# A minibinder against a Desulfovibrio redox-active protein

The target was a redox-active protein from Desulfovibrio, or possibly one domain of it.

Target sequence: MDAHQETDRRIAEMVRACYWDRDINCARTTLYCMSRLFDLPLDPQLDRAAIGLNGAGRMGCQCGLLEGALLFLGIHASFLGKTEKEVCAVCGRYTAAFQKHFGGIDCRVLRPGGFQKSDPPHLCEGLTVEAVRLLHDFVAALR

The starting design, a 64-residue minibinder: MKLSKSEVKELRREVNALLYKRAYNYYKESVYGFTEEEIRALAEKFVEQYGEKYVKYEYYKRTQ

In silico complex, binder last:
Amino acid sequence: MDAHQETDRRIAEMVRACYWDRDINCARTTLYCMSRLFDLPLDPQLDRAAIGLNGAGRMGCQCGLLEGALLFLGIHASFLGKTEKEVCAVCGRYTAAFQKHFGGIDCRVLRPGGFQKSDPPHLCEGLTVEAVRLLHDFVAALR
Amino acid sequence: MKLSKSEVKELRREVNALLYKRAYNYYKESVYGFTEEEIRALAEKFVEQYGEKYVKYEYYKRTQ
């Protein structure tokens, strides 16, 4: 198994554990996965701050996969020494890449079959694996 | 390692109970105001649709 395939397998295992062993949302899952992949410990308060970033309190709005990514990028790009303007630009570029890859940024757009009030928890597991991989590759290419 | 038939039966019971509780609370806490009857039906549906997936996942974890 090459390094690319091992990364995919590791992401899938982490996402499964976050959703089913720990029962946490997509934004928190994104933060956990990225913290592990880049060996960047994140403050526990960040994890708490991400609790409501699950489509804006489960309203089907901006996807927690994007919200968690923006939180991580803010911290990581700042750690690399980027200015506030540069960090915003990085976040904008990632949002554009996310939108290009998934066709949108809201849960209403991303979910197979559309958004339903009765949608079960963790429906987006497959999308989460894809989104964490996209973010991983974006960060790995970031200077 | 391998689980006995009785151990698998107990594992399935534990997983389904946990999944039911999680789904029940998830729908109860919804801003959309589901009735108690709707919450129970949705939680039962969740366990029916996803229970065996997570039994397999727990079995895998315990036997590797």

The site on the target combined a helical stretch bearing R16, W20 and D21, the loop residue D23 just beyond it, and two further loops, G57 to M59 and F115 to P121. The binder met it with two helices and their connecting loop. All structures and binding outcomes here were predicted in silico from a model's assessment of the interface, and none was measured. Each trial made one or two replacements in the parent, meaning the best design up to that point.

## The connecting loop and the edge of helix 2

Trial 1, S30K, gave a predicted loss and was dropped. In the binder's loop, S30 had only grazed target R58, and the lysine could not be placed reliably. A positive charge beside that arginine may have been unfavorable, but no dependable geometry was available to confirm it.

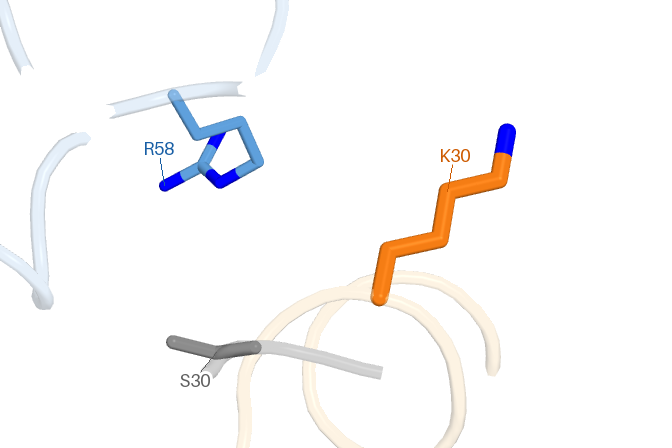
S30K beside target R58, with the old side chain gray, the new one orange and target residues blue, as in all the close-ups. The close-ups each come from a single predicted structure, whose polar contacts are dashed; only those that persist from model to model count as bonds in the text.

Trial 2, Y32D, left predicted binding about the same, so the tyrosine stayed. This loop residue had rested against target F115 and K117, and the aspartate kept only K117. Elsewhere, binder V15 and L18 met target W20 as F46 left it, and binder Y27 gained a hydrogen bond to the backbone of target D119. These changes may have offset one another.

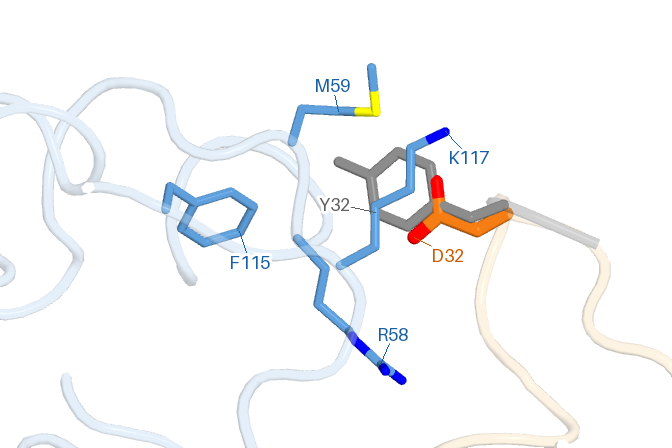
Y32D with target R58, M59, F115 and K117.

In trial 3, K53M brought a predicted gain and entered the parent. The lysine, on helix 2, had formed a salt bridge with target E125 but also lay near the positive charge of target R16. Methionine gave up both and packed against target W20. Relief from repulsion, together with a nonpolar contact on the indole, probably outweighed the lost ion pair.

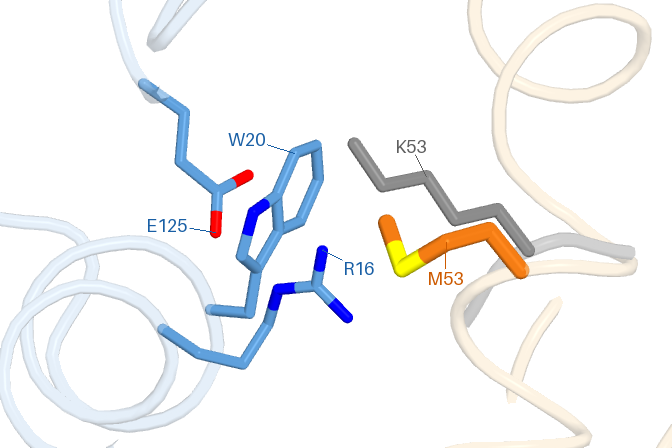
K53M among target R16, W20 and E125.

Trial 4, V31P, produced a predicted gain and was carried forward. Valine had just brushed target M59, whereas proline lay against both R58 and M59. Next to it, binder Y32 acquired hydrogen bonds to target R108 and the backbone of target M59. Because proline restricts the backbone, it may have held the loop in a shape that positioned the tyrosine better.

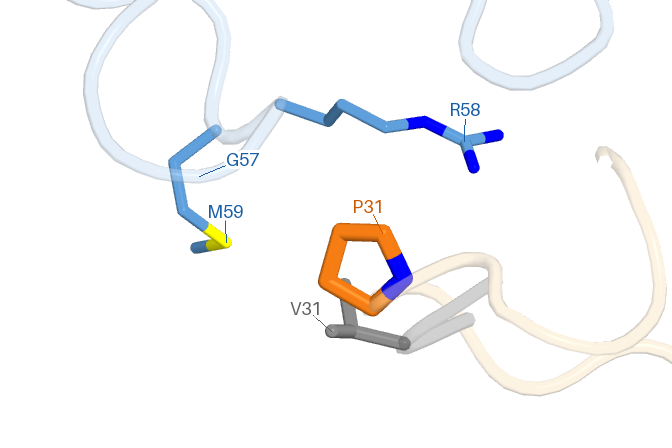
V31P next to target G57, R58 and M59.

With T35S in trial 5, the prediction hardly moved, and the parent was retained. Neither threonine nor serine made a persistent target contact from this part of the loop, so removing a methyl group presumably mattered little.

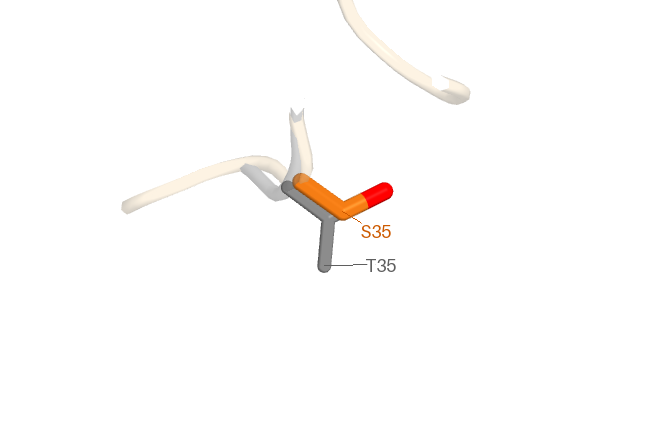
T35S, with no target residue near enough to be drawn.

Trial 6, P31A, caused a large predicted loss, and proline stayed. Alanine only skimmed target M59, and binder Y32 lost its hydrogen bonds to target M59 and R108. Those bonds had arrived with proline and now left with it, supporting the idea that the ring organized the loop as well as supplying contact surface.

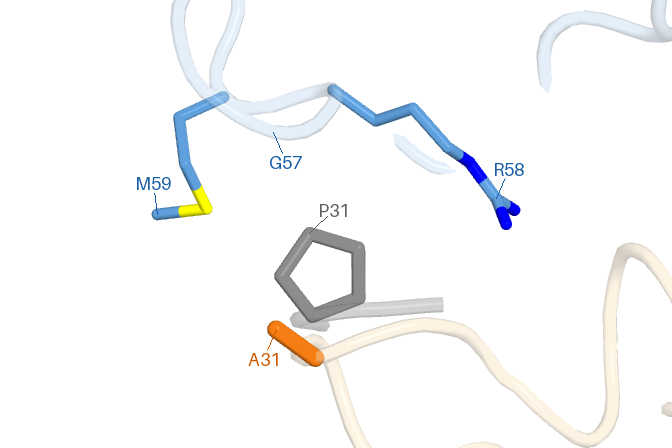
P31A next to target G57, R58 and M59.

## The helical faces around target W20 and the proline pair

In trial 7, F46L led to a large predicted loss and was discarded. From helix 2, the phenylalanine had spanned target W20, P120 and P121, linking the site's helix to one of its loops. The leucine's position was uncertain. It is hydrophobic too, but probably lacked the reach and flat face that suit tryptophan and proline rings.

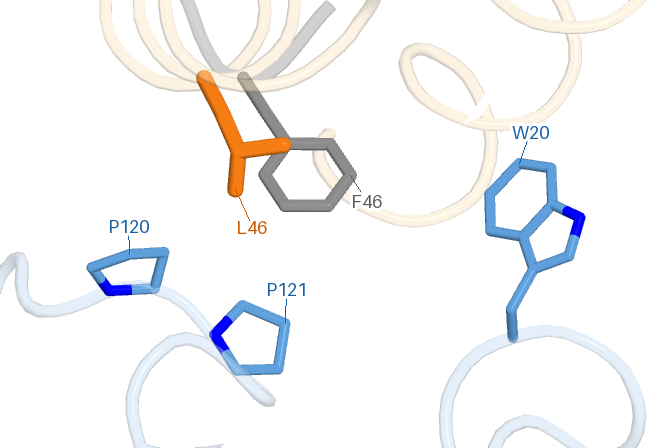
F46L with target W20, P120 and P121.

Trial 8 made R22K, and the large predicted loss kept arginine in the parent. On helix 1, R22 had hydrogen-bonded to the backbone of target W20 and D21 while packing and forming a salt bridge with target D23. Lysine bonded to and lay against W20 but missed both aspartates. Binder V15 and L18 gained contact with W20 and M53 with target R16, while F46 and Y50 left W20 and Y32 lost its bond to target R108. Charge alone seemed insufficient, since a single amine cannot spread hydrogen bonds as a guanidinium does.

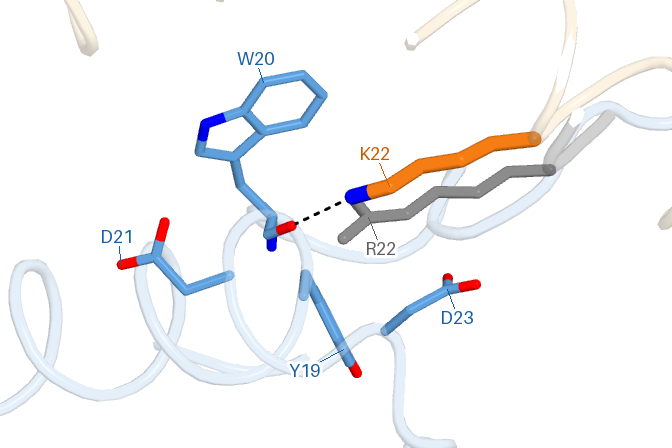
R22K with target Y19, W20, D21 and D23.

Trial 9, K21R/Y54M, yielded a large predicted gain, and both replacements joined the parent. Binder position 21, on helix 1, had no lasting target contact as either residue. On helix 2, Y54 had packed against target W20 and hydrogen-bonded to its backbone, and methionine kept only the packing. A flexible side chain might have fitted the indole better, or arginine might have steadied helix 1. The contacts did not explain so large a gain, however, and neither replacement was tested alone.

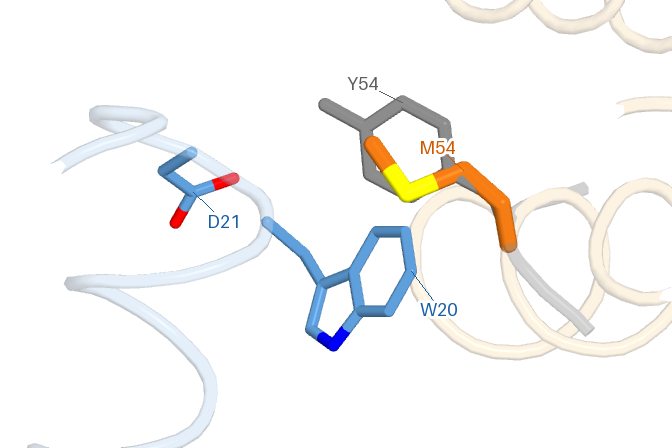
Y54M beside target W20 and D21.

For Y26N in trial 10, the result was a large predicted loss, leaving the parent as it was. This helix 1 tyrosine had lain against target R58, P120 and P121, with its own backbone hydrogen-bonded to R58. No trustworthy placement emerged for asparagine. Such a short, polar side chain was unlikely to replace the broad surface of the ring.

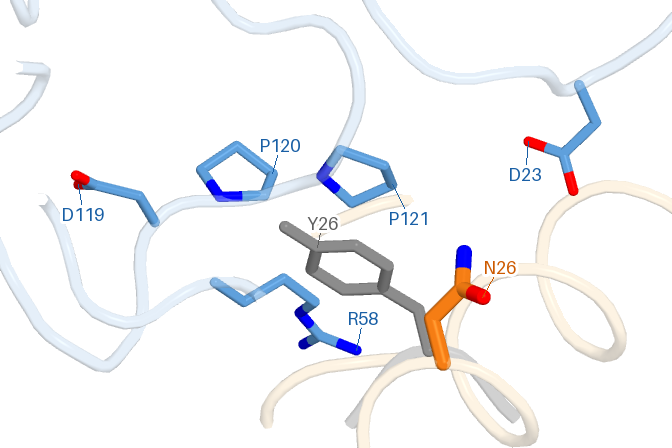
Y26N laid onto the earlier design's pose, with target D23, R58, D119, P120 and P121.

## The flanks of the interface and its aromatic center

Trial 11, P31R/L42F, gave a large predicted loss, and neither replacement was kept. In the loop, arginine hydrogen-bonded to the backbone of target R58 and touched M59, but brought its charge close to target R108. Binder Y32 lost its contacts with both M59 and R108. On helix 2, phenylalanine met target S118 just as leucine had. The resemblance to P31A pointed toward the missing proline, although a cost from L42F could not be excluded.

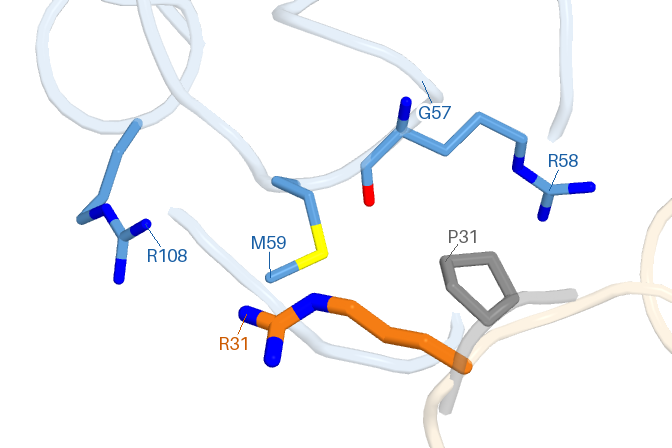
P31R among target G57, R58, M59 and R108.

In trial 12, E29D/Y57R made no appreciable difference to predicted binding and was not adopted. Position 29, on helix 1, only grazed target R58 with either acid. On helix 2, Y57 had packed against target R16, W20 and D21 and hydrogen-bonded to D21. Arginine kept the R16 contact and formed salt bridges with target E13 and D21, so ion pairs may have roughly compensated for aromatic packing.

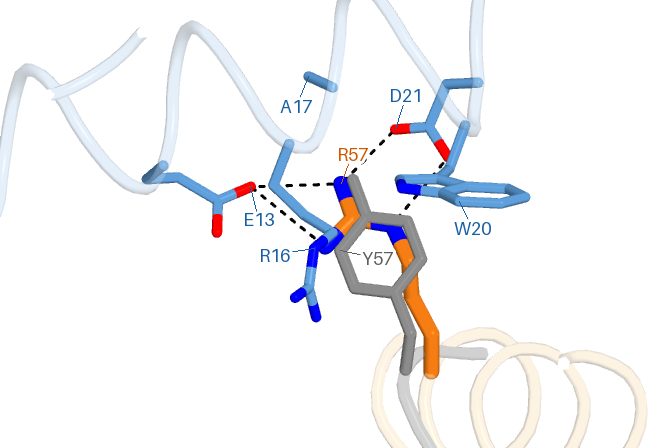
Y57R with target E13, R16, A17, W20 and D21.

Trial 13, E58W/K61F, came out as a predicted loss and was set aside. Both helix 2 residues had been near target D21, with E58 presenting a like charge and K61 forming a salt bridge. Tryptophan scarcely reached D21, and phenylalanine found no stable partner. Losing the bridge may have cost more than removing the repulsion returned, though the two effects were not separated.

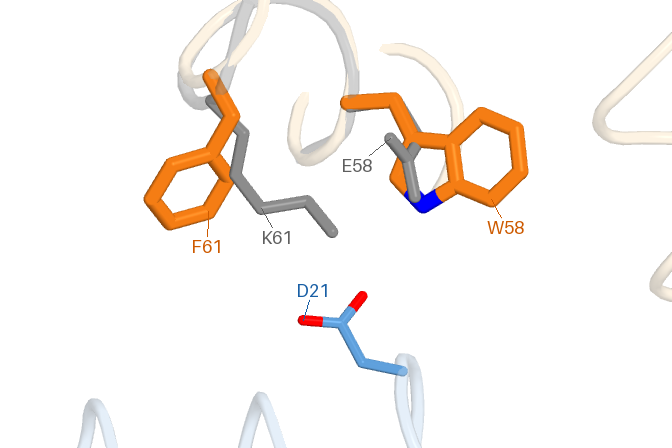
E58W/K61F near target D21.

M1V/F46W, in trial 14, incurred a large predicted loss, and the parent stood. The binder's first residue had no regular target contact in either form. Tryptophan at 46 reached the same target residues as phenylalanine, W20, P120 and P121, but binder Y50 lost its contact with P120. The bulkier ring may have crowded its neighbor, although M1V could also have contributed.

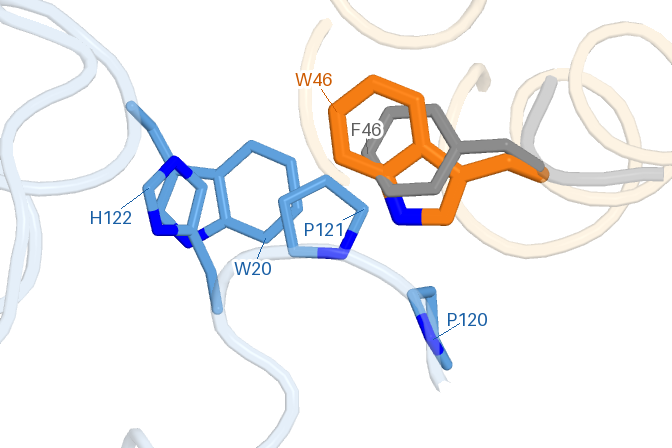
F46W with target W20, P120, P121 and H122.

Trial 15, Y60N, was essentially neutral in the prediction and was not carried forward. Neither side chain engaged the target consistently from this position late in helix 2. Binder Y57 lost its packing against target W20, apparently at little cost.

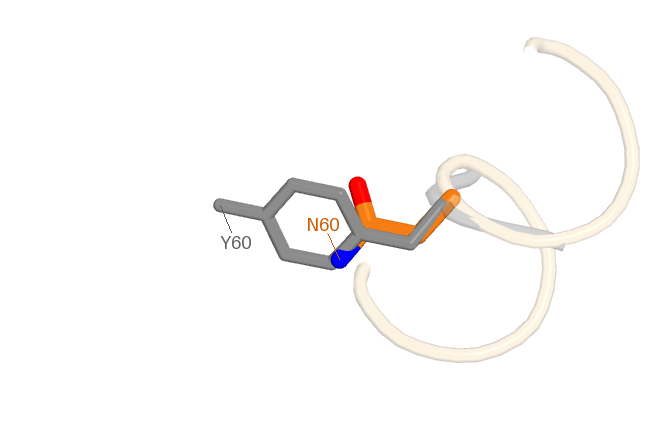
Y60N, with no target residue close enough to appear.

Trial 16 combined S30K/Y50S, giving a large predicted loss and no new parent. S30 had brushed target R58, while Y50 on helix 2 had covered target W20 and P120. Neither new side chain could be located with confidence. S30K alone had already been unfavorable in an earlier parent, and removing the aromatic ring plausibly added to the damage, but its share remained unknown.

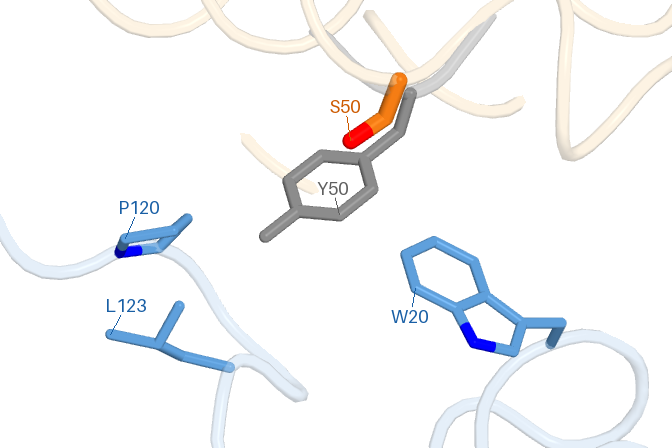
Y50S laid onto the earlier design's pose, with target W20, P120 and L123.

## Target aspartates D21 and D23

In trial 17, K61E resulted in a predicted loss, so lysine remained. Its salt bridge with target D21 disappeared, and the glutamate made no sustained target contact. Binder Y57 also left target W20, but that had happened with Y60N without an evident penalty. The charge reversal was therefore the likelier cause, consistent with trial 13, which removed the same bridge.

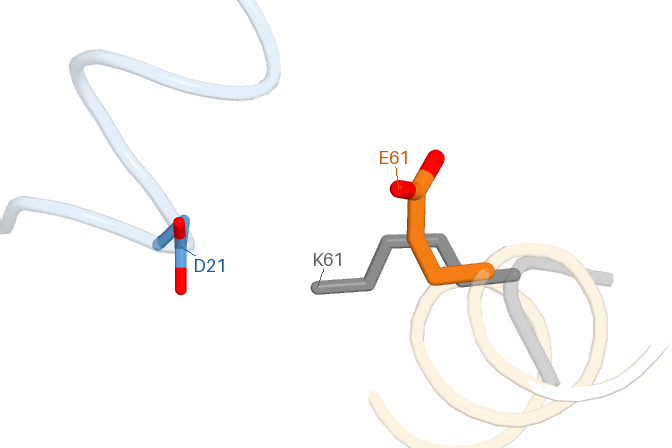
K61E near target D21.

Trial 18, R22Y, showed a large predicted loss and was rejected. Tyrosine hydrogen-bonded to target D23 and H122 and packed against D23 and P121, but gave up the salt bridge and the bonds to the backbone of target W20 and D21. Binder L19 and Y57 also lost W20, and Y32 lost its bond to target R108. As with lysine, new contacts apparently could not substitute for the arginine's network.

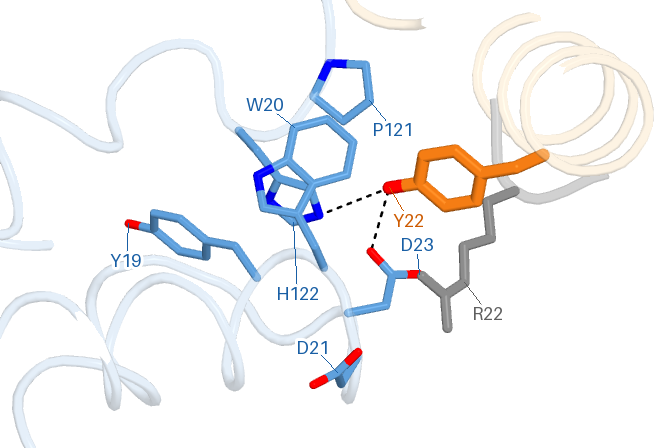
R22Y with target Y19, W20, D21, D23, P121 and H122.

## The whole interface

The best design came from trial 9 and carried K21R/V31P/K53M/Y54M. It showed a large predicted gain over the start, with a confidently modelled interface.

Final sequence: MKLSKSEVKELRREVNALLYRRAYNYYKESPYGFTEEEIRALAEKFVEQYGEMMVKYEYYKRTQ

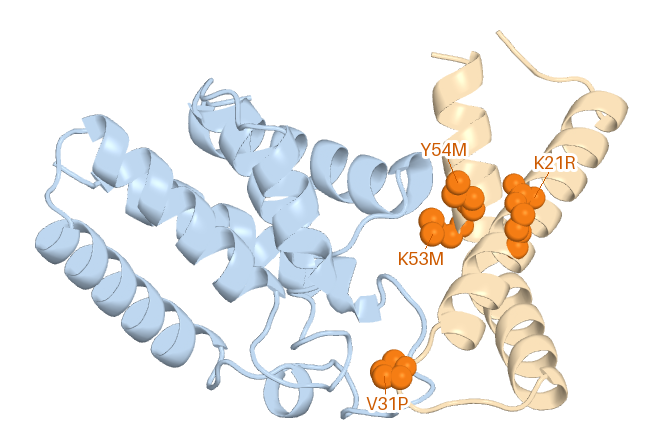
The final complex, with the target pale blue, the binder pale orange and side chains that differ from the start as orange spheres.

Against this target, the predictions favored a nonpolar surface fitted around W20, P120 and P121. Binder Y26, F46 and Y50 supplied aromatic rings against the prolines, while L19, M53 and M54 helped surround the tryptophan. Phenylalanine was the preferred size at 46, and methionine was preferred to lysine at 53. The evidence for M54 came only in combination with R21.

Around that center, the predictions favored arginine at binder position 22, to engage target D23 and the nearby backbone together, and lysine at 61 for target D21. In the binder's loop they favored proline at 31, which appeared to set Y32 against target M59 and R108. Binder positions 35 and 60, and 29 and 57 as a pair, tolerated the replacements tried. The changes to avoid, by these predictions, were shrinking the central aromatics, replacing R22 or P31, removing the positive charge at 61, putting lysine at 30 beside target R58, and probably enlarging F46.